Tuning a minibinder against Immunity protein 10

A lone tryptophan sits in a loop of Immunity protein 10 from Glycomyces, between a short helix and the strands that form most of the binding site. Our 90-residue helical minibinder is modelled lying across all three features. Every structure here is computed, and each verdict on binding comes from scoring those structures rather than from measurement.

Target: MEFTVAQAGGYIEGRVAGLGMREAGDEGHFFIFQGDLEEIDESERAMGWDTYHVNIDDEETNYGGIVRCVMDRESLRIEFSPEAADALDTSELSLALELTDAELSEAARYLRMILLSGRASEHPELLISGIE

Starting binder: SNLSLYELEKLSDTKAVQEGVEALVEKLAKELEENGKAGAIEELQKQEEEFIAAAKKKIEEEGLNLSQIKAAFGKVGKELMIEVEEILAQ

Predicted starting complex, target first:
């Protein structure tokens, strides 16, 4: 799936870190990544809370399942595992980035924080280049 | 219309809670079925619906975020697991 992102912002509220990204316009698509910054108990692990959450347009969601994430100043490309691809109804995201320098830096920082949170077995290959 | 990043966060908080509870209940229902306790699944699914509805109400009416919901409802998840463990031990 291919989209053009015109706005991005990260947030931390208590134990949760999140990153929102969106297309311009009233019908713009949006993407949300959320990670838990604290160690959690076994019931919370059964809920998937020991890994990040991916949300596409508030329709397709999944805990974990990113195998590769590649970002530079112009693009963000994400590849999903087969199981995540079934849940998200796509094997990948290809996002063209039309973001300010501040938004790029913030998105990169939050992606590292979120995607490398929780269980190491769910951590993707993460490659970010050209962004401080 | 054009949603703010804050409004997008609220949508995602609801989905994250719902998906998490559904995953827990799916696991517990599978354990019940595999151990000849399938008769308990309907009640477990009713508790799932109540959990999700209560969490959504807190998000929508009280403005709680995902972190606050996890703190408030973590005990409910533990209680569901304990109830199923007791049934499996019978």
């Amino acid at each position: 799936m291919e989209f053009t992102v015109a706005q991005a912002g990260g947030y931390i509220e208590g134990r949760v870190a999140g990153l929102g990204m969106r297309e311009a316009g009233d019908e713009g698509h949006f993407f949300i990544f959320q990670g838990d910054l604290e160690e959690i108990d076994e019931s919370e692990r059964a809920m998937g809370w020991d890994t990040y959450h991916v949300n596409i347009d508030d329709e397709e969601t999944n805990y974990g399942g990113i195998v590769r994430c590649v970002m530079d100043r112009e693009s963000l490309r994400i590849e999903f595992s087969p199981e995540a691809a079934d849940a998200l109804d796509t094997s990948e995201l290809s996002l063209a980035l039309e973001l300010t320098d501040a938004e790029l830096s913030e998105a990169a920082r939050y992606l590292r924080m979120i995607l490398l949170s929780g269980r190491a077995s769910e951590h993707p290959e993460l490659l970010i280049s050209g962004i401080e | 219309s054009n949603l703010s990043l804050y409004e997008l966060e609220k949508l995602s908080d609801t989905k994250a809670v719902q998906e998490g509870v559904e995953a827990l209940v799916e696991k517990l229902a599978k354990e019940l079925e595999e151990n000849g306790k399938a008769g308990a699944i309907e009640e477990l699914q009713k508790q799932e619906e109540e959990f999700i509805a209560a969490a959504k109400k807190k998000i929508e009416e009280e403005g709680l975020n995902l972190s606050q919901i996890k703190a408030a409802f973590g005990k409910v998840g533990k209680e569901l697991m304990i109830e199923v463990e007791e049934i499996l031990a019978q």

Each round mutates the incumbent, the best binder so far, and is judged against it.

Round 1. Q: Binder N2, in the opening loop, hydrogen-bonds to target R22. What does N2→R do? A: It is predicted to improve binding and is kept. R2 lies against target R22 and G25 and hydrogen-bonds to the backbone of E23 and G25, which probably outweighs having two positive charges close together.

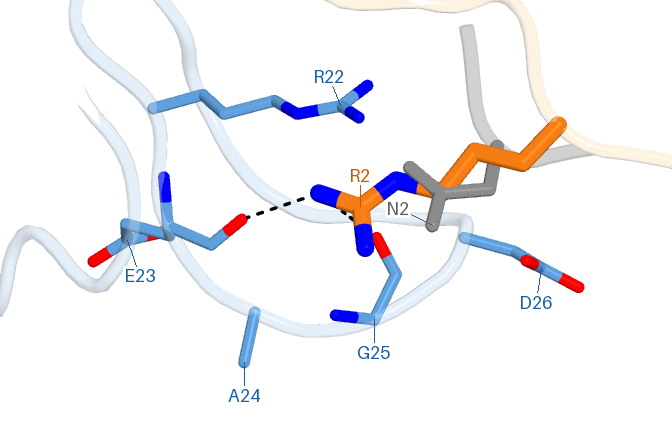
N2→R near target R22, E23 and G25, with the old side chain gray, the new one orange and target residues blue. Only one of the repeated predictions is pictured each time, with dashes for its possible hydrogen bonds; a bond that most other predictions lack is treated as absent in the text.

Round 2. Q: Binder S4, in the same loop, grazes target R22, while L11 in helix 1 grazes target D58. What about S4→D with L11→M? A: The pair is predicted to impair binding and is dropped. Both new residues remain marginal, with no salt bridge from D4 to target R22, so their contacts offer little explanation.

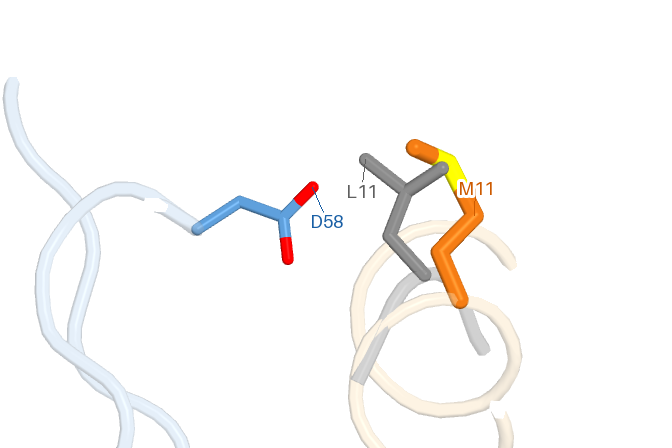
L11→M beside target D58.

Round 3. Q: Binder L24 in helix 1 and F51 in helix 2 both rest against target M47. How do L24→Q and F51→K fare? A: They are predicted to impair binding sharply, and the incumbent stays. Q24 touches target A46 and M47, but K51 finds no stable partner. Surrounding a methionine with polar groups may be costly, though neither mutation is tested alone.

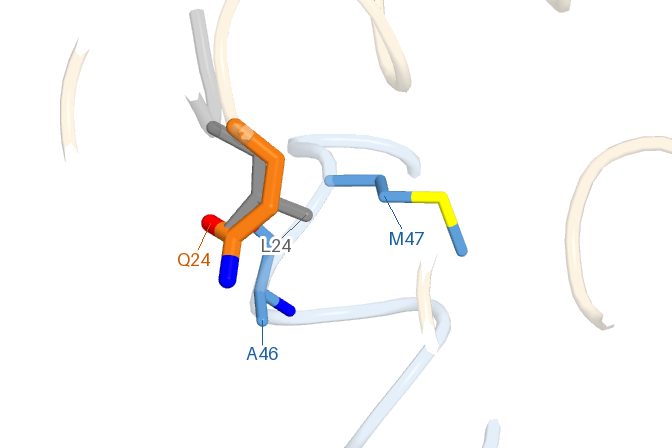
L24→Q beside target A46 and M47.

Round 4. Q: Binder S12 in helix 1 contacts target I32 and N55 and hydrogen-bonds to Q34 and N55. What follows from S12→A? A: This mutation is predicted to improve binding and joins the incumbent. A12 gives up the hydrogen bonds but keeps the packing. Alanine favors helices, and it may suit the greasy target I32 better than a hydroxyl does.

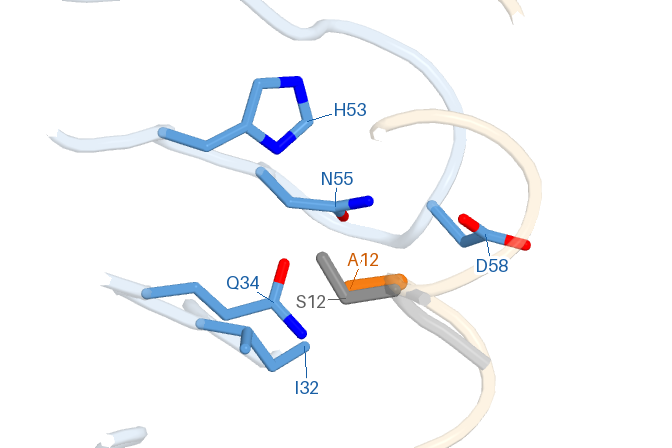
S12→A among target I32, Q34 and N55.

Round 5. Q: In helix 1, binder K15 touches target T61 and hydrogen-bonds to the D58 backbone. Binder A16 meets target H53, and its backbone bonds to Y63. What of K15→Y with A16→T? A: Rejected, the pair is predicted to impair binding severely. The model cannot place the binder reliably, so crowding by the bulkier residues is only a guess.

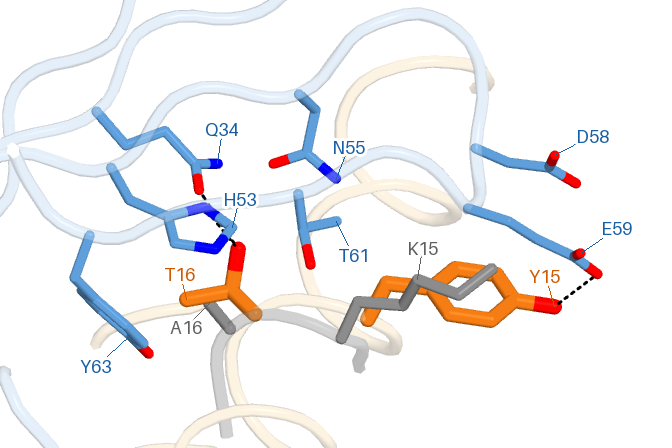
K15→Y and A16→T with target H53, D58, T61 and Y63.

Round 6. Q: Binder E9 in helix 1 touches target Y11 and G20, hydrogen-bonding to the latter's backbone, and binder L11 leans on target D58. What do E9→R and L11→I bring? A: They are predicted to impair binding greatly and are discarded. R9 forms a salt bridge with target E13 but leaves G20, while I11 still meets target D58. The lost backbone bond may matter more than the new charge pair, though I11 could share the blame.

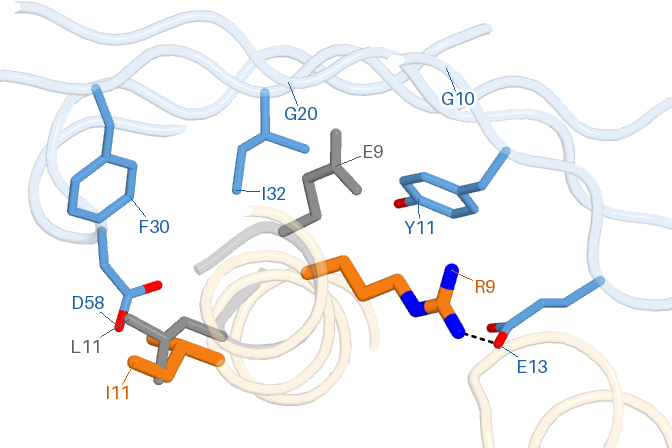
E9→R and L11→I near target Y11, E13, G20 and D58.

Round 7. Q: Binder G20 in helix 1 only brushes target M47, W49 and Y63. What happens with G20→S? A: This small addition is predicted to impair binding drastically, so glycine stays. No trustworthy pose emerges. Perhaps the helix passes too close to those large target residues to accommodate a side chain.

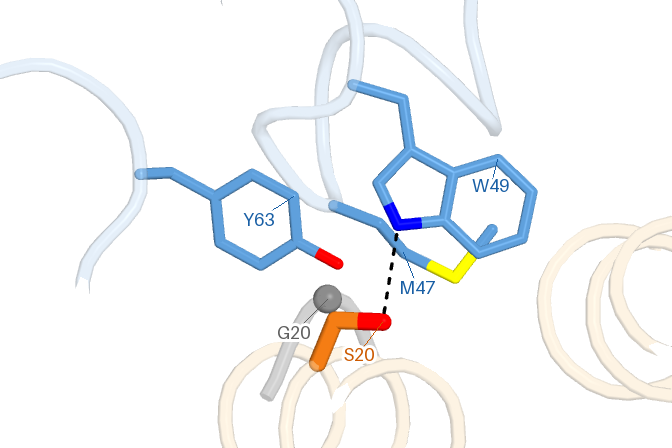
G20→S near target M47, W49 and Y63.

Round 8. Q: Binder K10 in helix 1 forms a salt bridge with target E13. Binder S67 in helix 3 touches target G14 and V16 and hydrogen-bonds to the R15 backbone. How about K10→R plus S67→V? A: Together they are predicted to impair binding heavily and are set aside. R10 keeps the bridge and adds a hydrogen bond to target Y11, whereas V67 retains only G14. Losing the hydroxyl is a plausible but unproven cause.

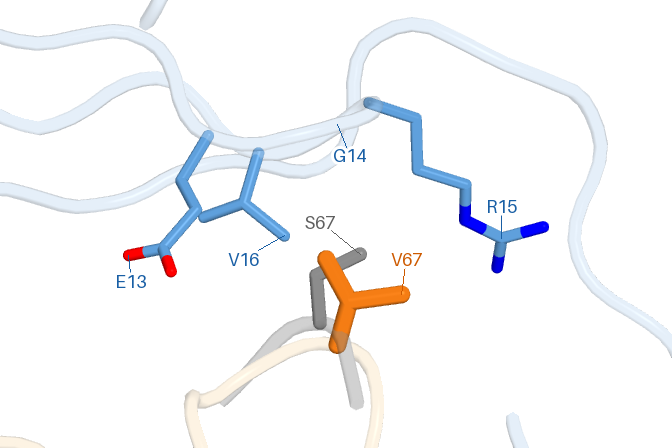
S67→V beside target G14, R15 and V16.

Round 9. Q: Binder M81 in helix 3 lies against target E42 and S43. What does M81→E change? A: It is predicted to leave binding about the same, and the incumbent stands. E81 touches target A46 instead, suggesting some tolerance at this edge of the site.

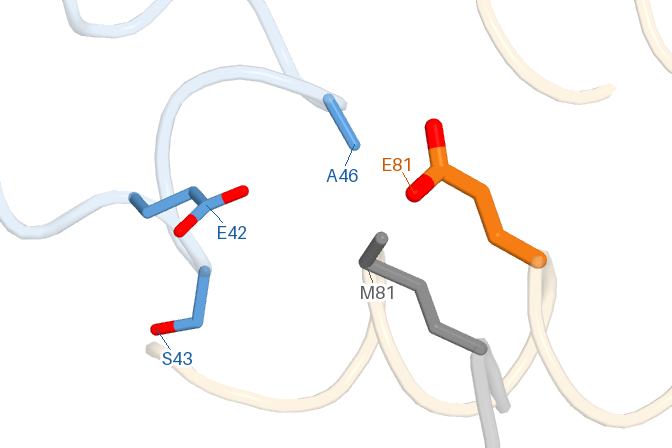
M81→E near target E42, S43 and A46.

Round 10. Q: Binder L11 rests on the acidic target D58. What is the effect of L11→K? A: Lysine is predicted to impair binding badly, and leucine remains. K11 does form a salt bridge with target D58, but binder S67 loses its hold on target G14 and R15. Since designs containing M11 or I11 also lost, leucine's particular shape may help seat the helix.

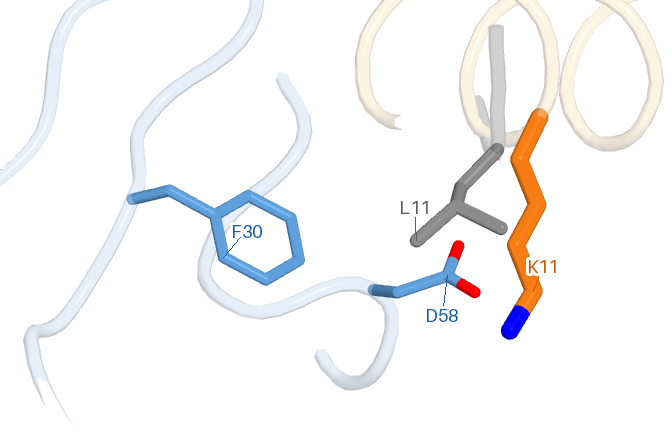
L11→K with target F30 and D58.

Round 11. Q: Binder D13 in helix 1 hydrogen-bonds to target Q34. How does D13→N turn out? A: It is predicted to impair binding by a wide margin and is not adopted. N13 preserves the hydrogen bond, so the local contacts do not explain the drop.

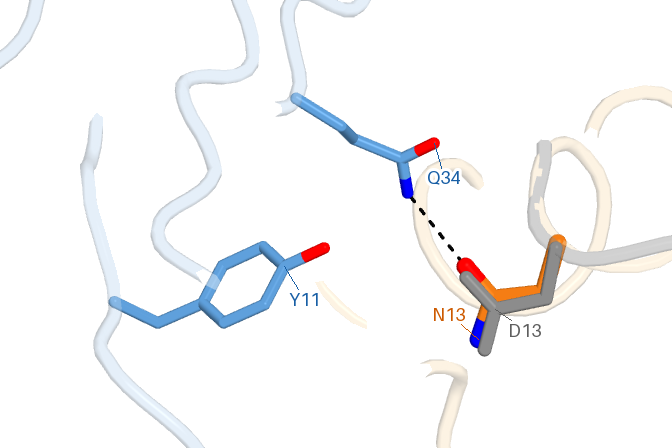
D13→N near target Y11 and Q34.

Round 12. Q: Binder D13 bonds to target Q34, and V17, a helical turn along, skims target Y63. What if D13→N comes with V17→A? A: The combination is predicted to improve binding, and both mutations carry forward. N13 touches target Q34 without a hydrogen bond, A17 skims target W49 and Y63, and binder E9 gains contact with target G18 and L19. V17→A makes the difference from round 11, possibly by letting the helix settle closer, but its effect without N13 is unknown.

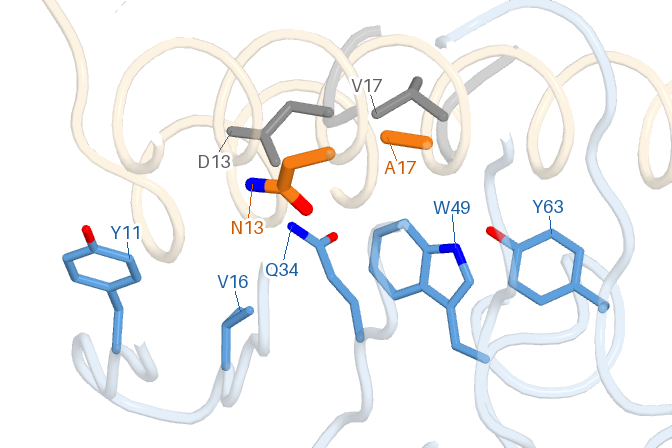
D13→N and V17→A with target Q34, W49 and Y63.

Round 13. Q: Binder R2 hydrogen-bonds to the backbone of target E23 and G25, and binder K15 to that of target D58. What about R2→W and K15→E? A: These are predicted to impair binding, so neither is kept. W2 touches target R22 and G25 without those bonds, and E15 hardly reaches target N55 and E59. Either lost anchor could be responsible, as could placing glutamate near an acidic patch.

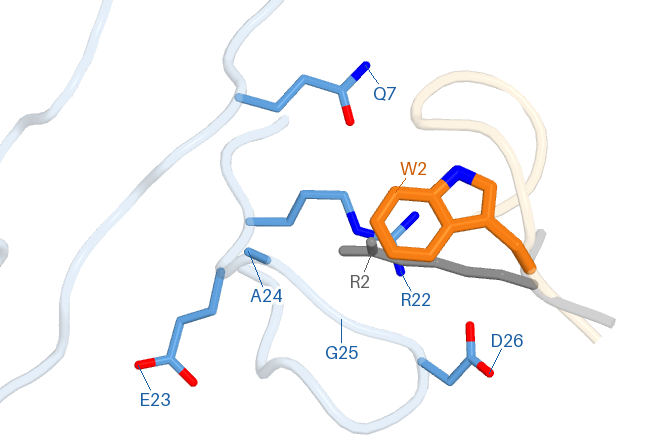
R2→W near target R22, E23 and G25.

Round 14. Q: Binder Y6 in helix 1 contacts target Y11 and hydrogen-bonds to E13, while binder G77 in helix 3 grazes target S43 and M47. How do Y6→R and G77→I do? A: The incumbent holds, as the pair is predicted to impair binding strongly. R6 keeps target Y11 and forms a salt bridge with E13, and I77 presses on target M47. Added bulk may displace helix 3, though the lost aromatic ring could also count.

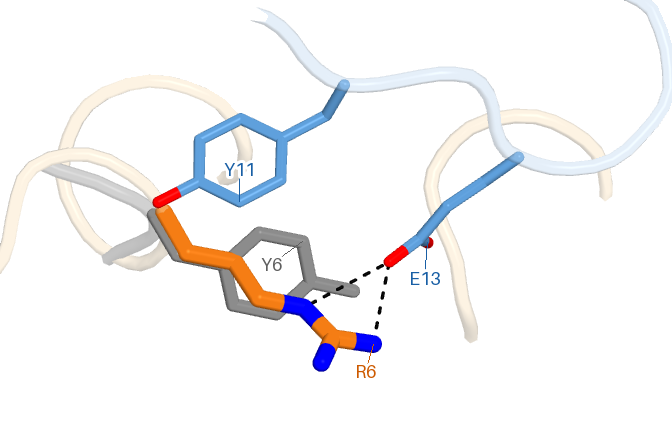
Y6→R beside target Y11 and E13.

Round 15. Q: Binder L24 rests on target M47, which binder G77 only brushes. What comes of L24→M with G77→Y? A: They are predicted to impair binding and are left behind. M24 contacts target A46 and M47, and Y77 contacts S43 and M47. Farther away, binder E9 loses hydrogen bonds to target L19 and Q34, hinting that the extra bulk shifts the binder.

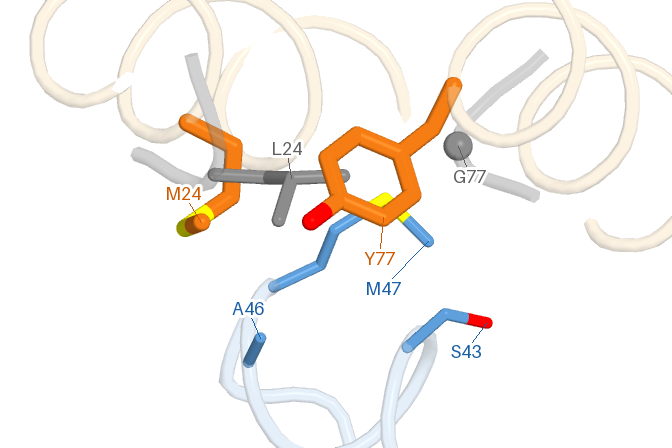
L24→M and G77→Y with target S43, A46 and M47.

Round 16. Q: In helix 1, binder L5 nestles among target Q7, A8, Y11, G20 and R22, and binder A12 meets target I32 and N55. What do L5→I and A12→P do? A: They are predicted to impair binding steeply and are rejected. I5 touches target M21 but leaves Y11 and R22, while P12 only grazes target D58. Proline probably distorts the helix, although the isoleucine may contribute.

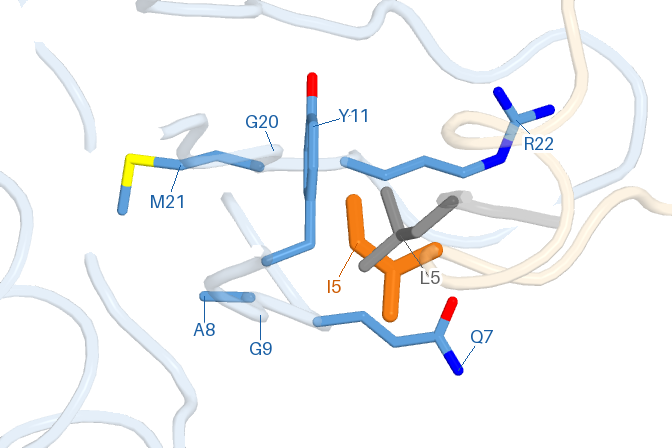
L5→I among target Q7, A8, Y11, G20, M21 and R22.

The best design comes from round 12 and carries N2→R, S12→A, D13→N and V17→A. Its modelled interface is confident, and it is predicted to bind far better than the start.

Final binder: SRLSLYELEKLANTKAAQEGVEALVEKLAKELEENGKAGAIEELQKQEEEFIAAAKKKIEEEGLNLSQIKAAFGKVGKELMIEVEEILAQ

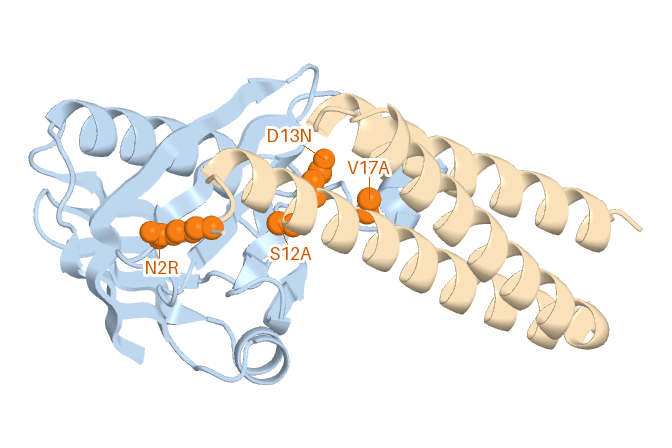
The final complex, with the target pale blue, the binder pale orange and side chains that differ from the start as orange spheres.

What does this target want? The predictions favor a first helix lying close against its strands, with small binder residues facing them: alanine at 12 and 16, glycine at 20, and alanine at 17 when paired with N13. They also favor arginine at binder position 2, bonding to the backbone of target E23 and G25, and leucine at 11.

Other modelled anchors look worth keeping, though their individual value is untested. Binder L5 and Y6 supply hydrophobic and aromatic packing around target Y11, and binder L24 covers target M47. Binder E9, K15 and E19 provide hydrogen bonds, the last to target H53 and T61. In helix 3, binder K70 and F73 meet target W49, while K70 and K78 pair with target D36 and D41.

The predictions argue against a side chain at binder position 20 and, more tentatively, against bulk at 77, proline within helix 1 and polar replacements around target M47. A new salt bridge is no guarantee either: designs that gain one through binder position 6, 9 or 11 are all predicted to bind far worse.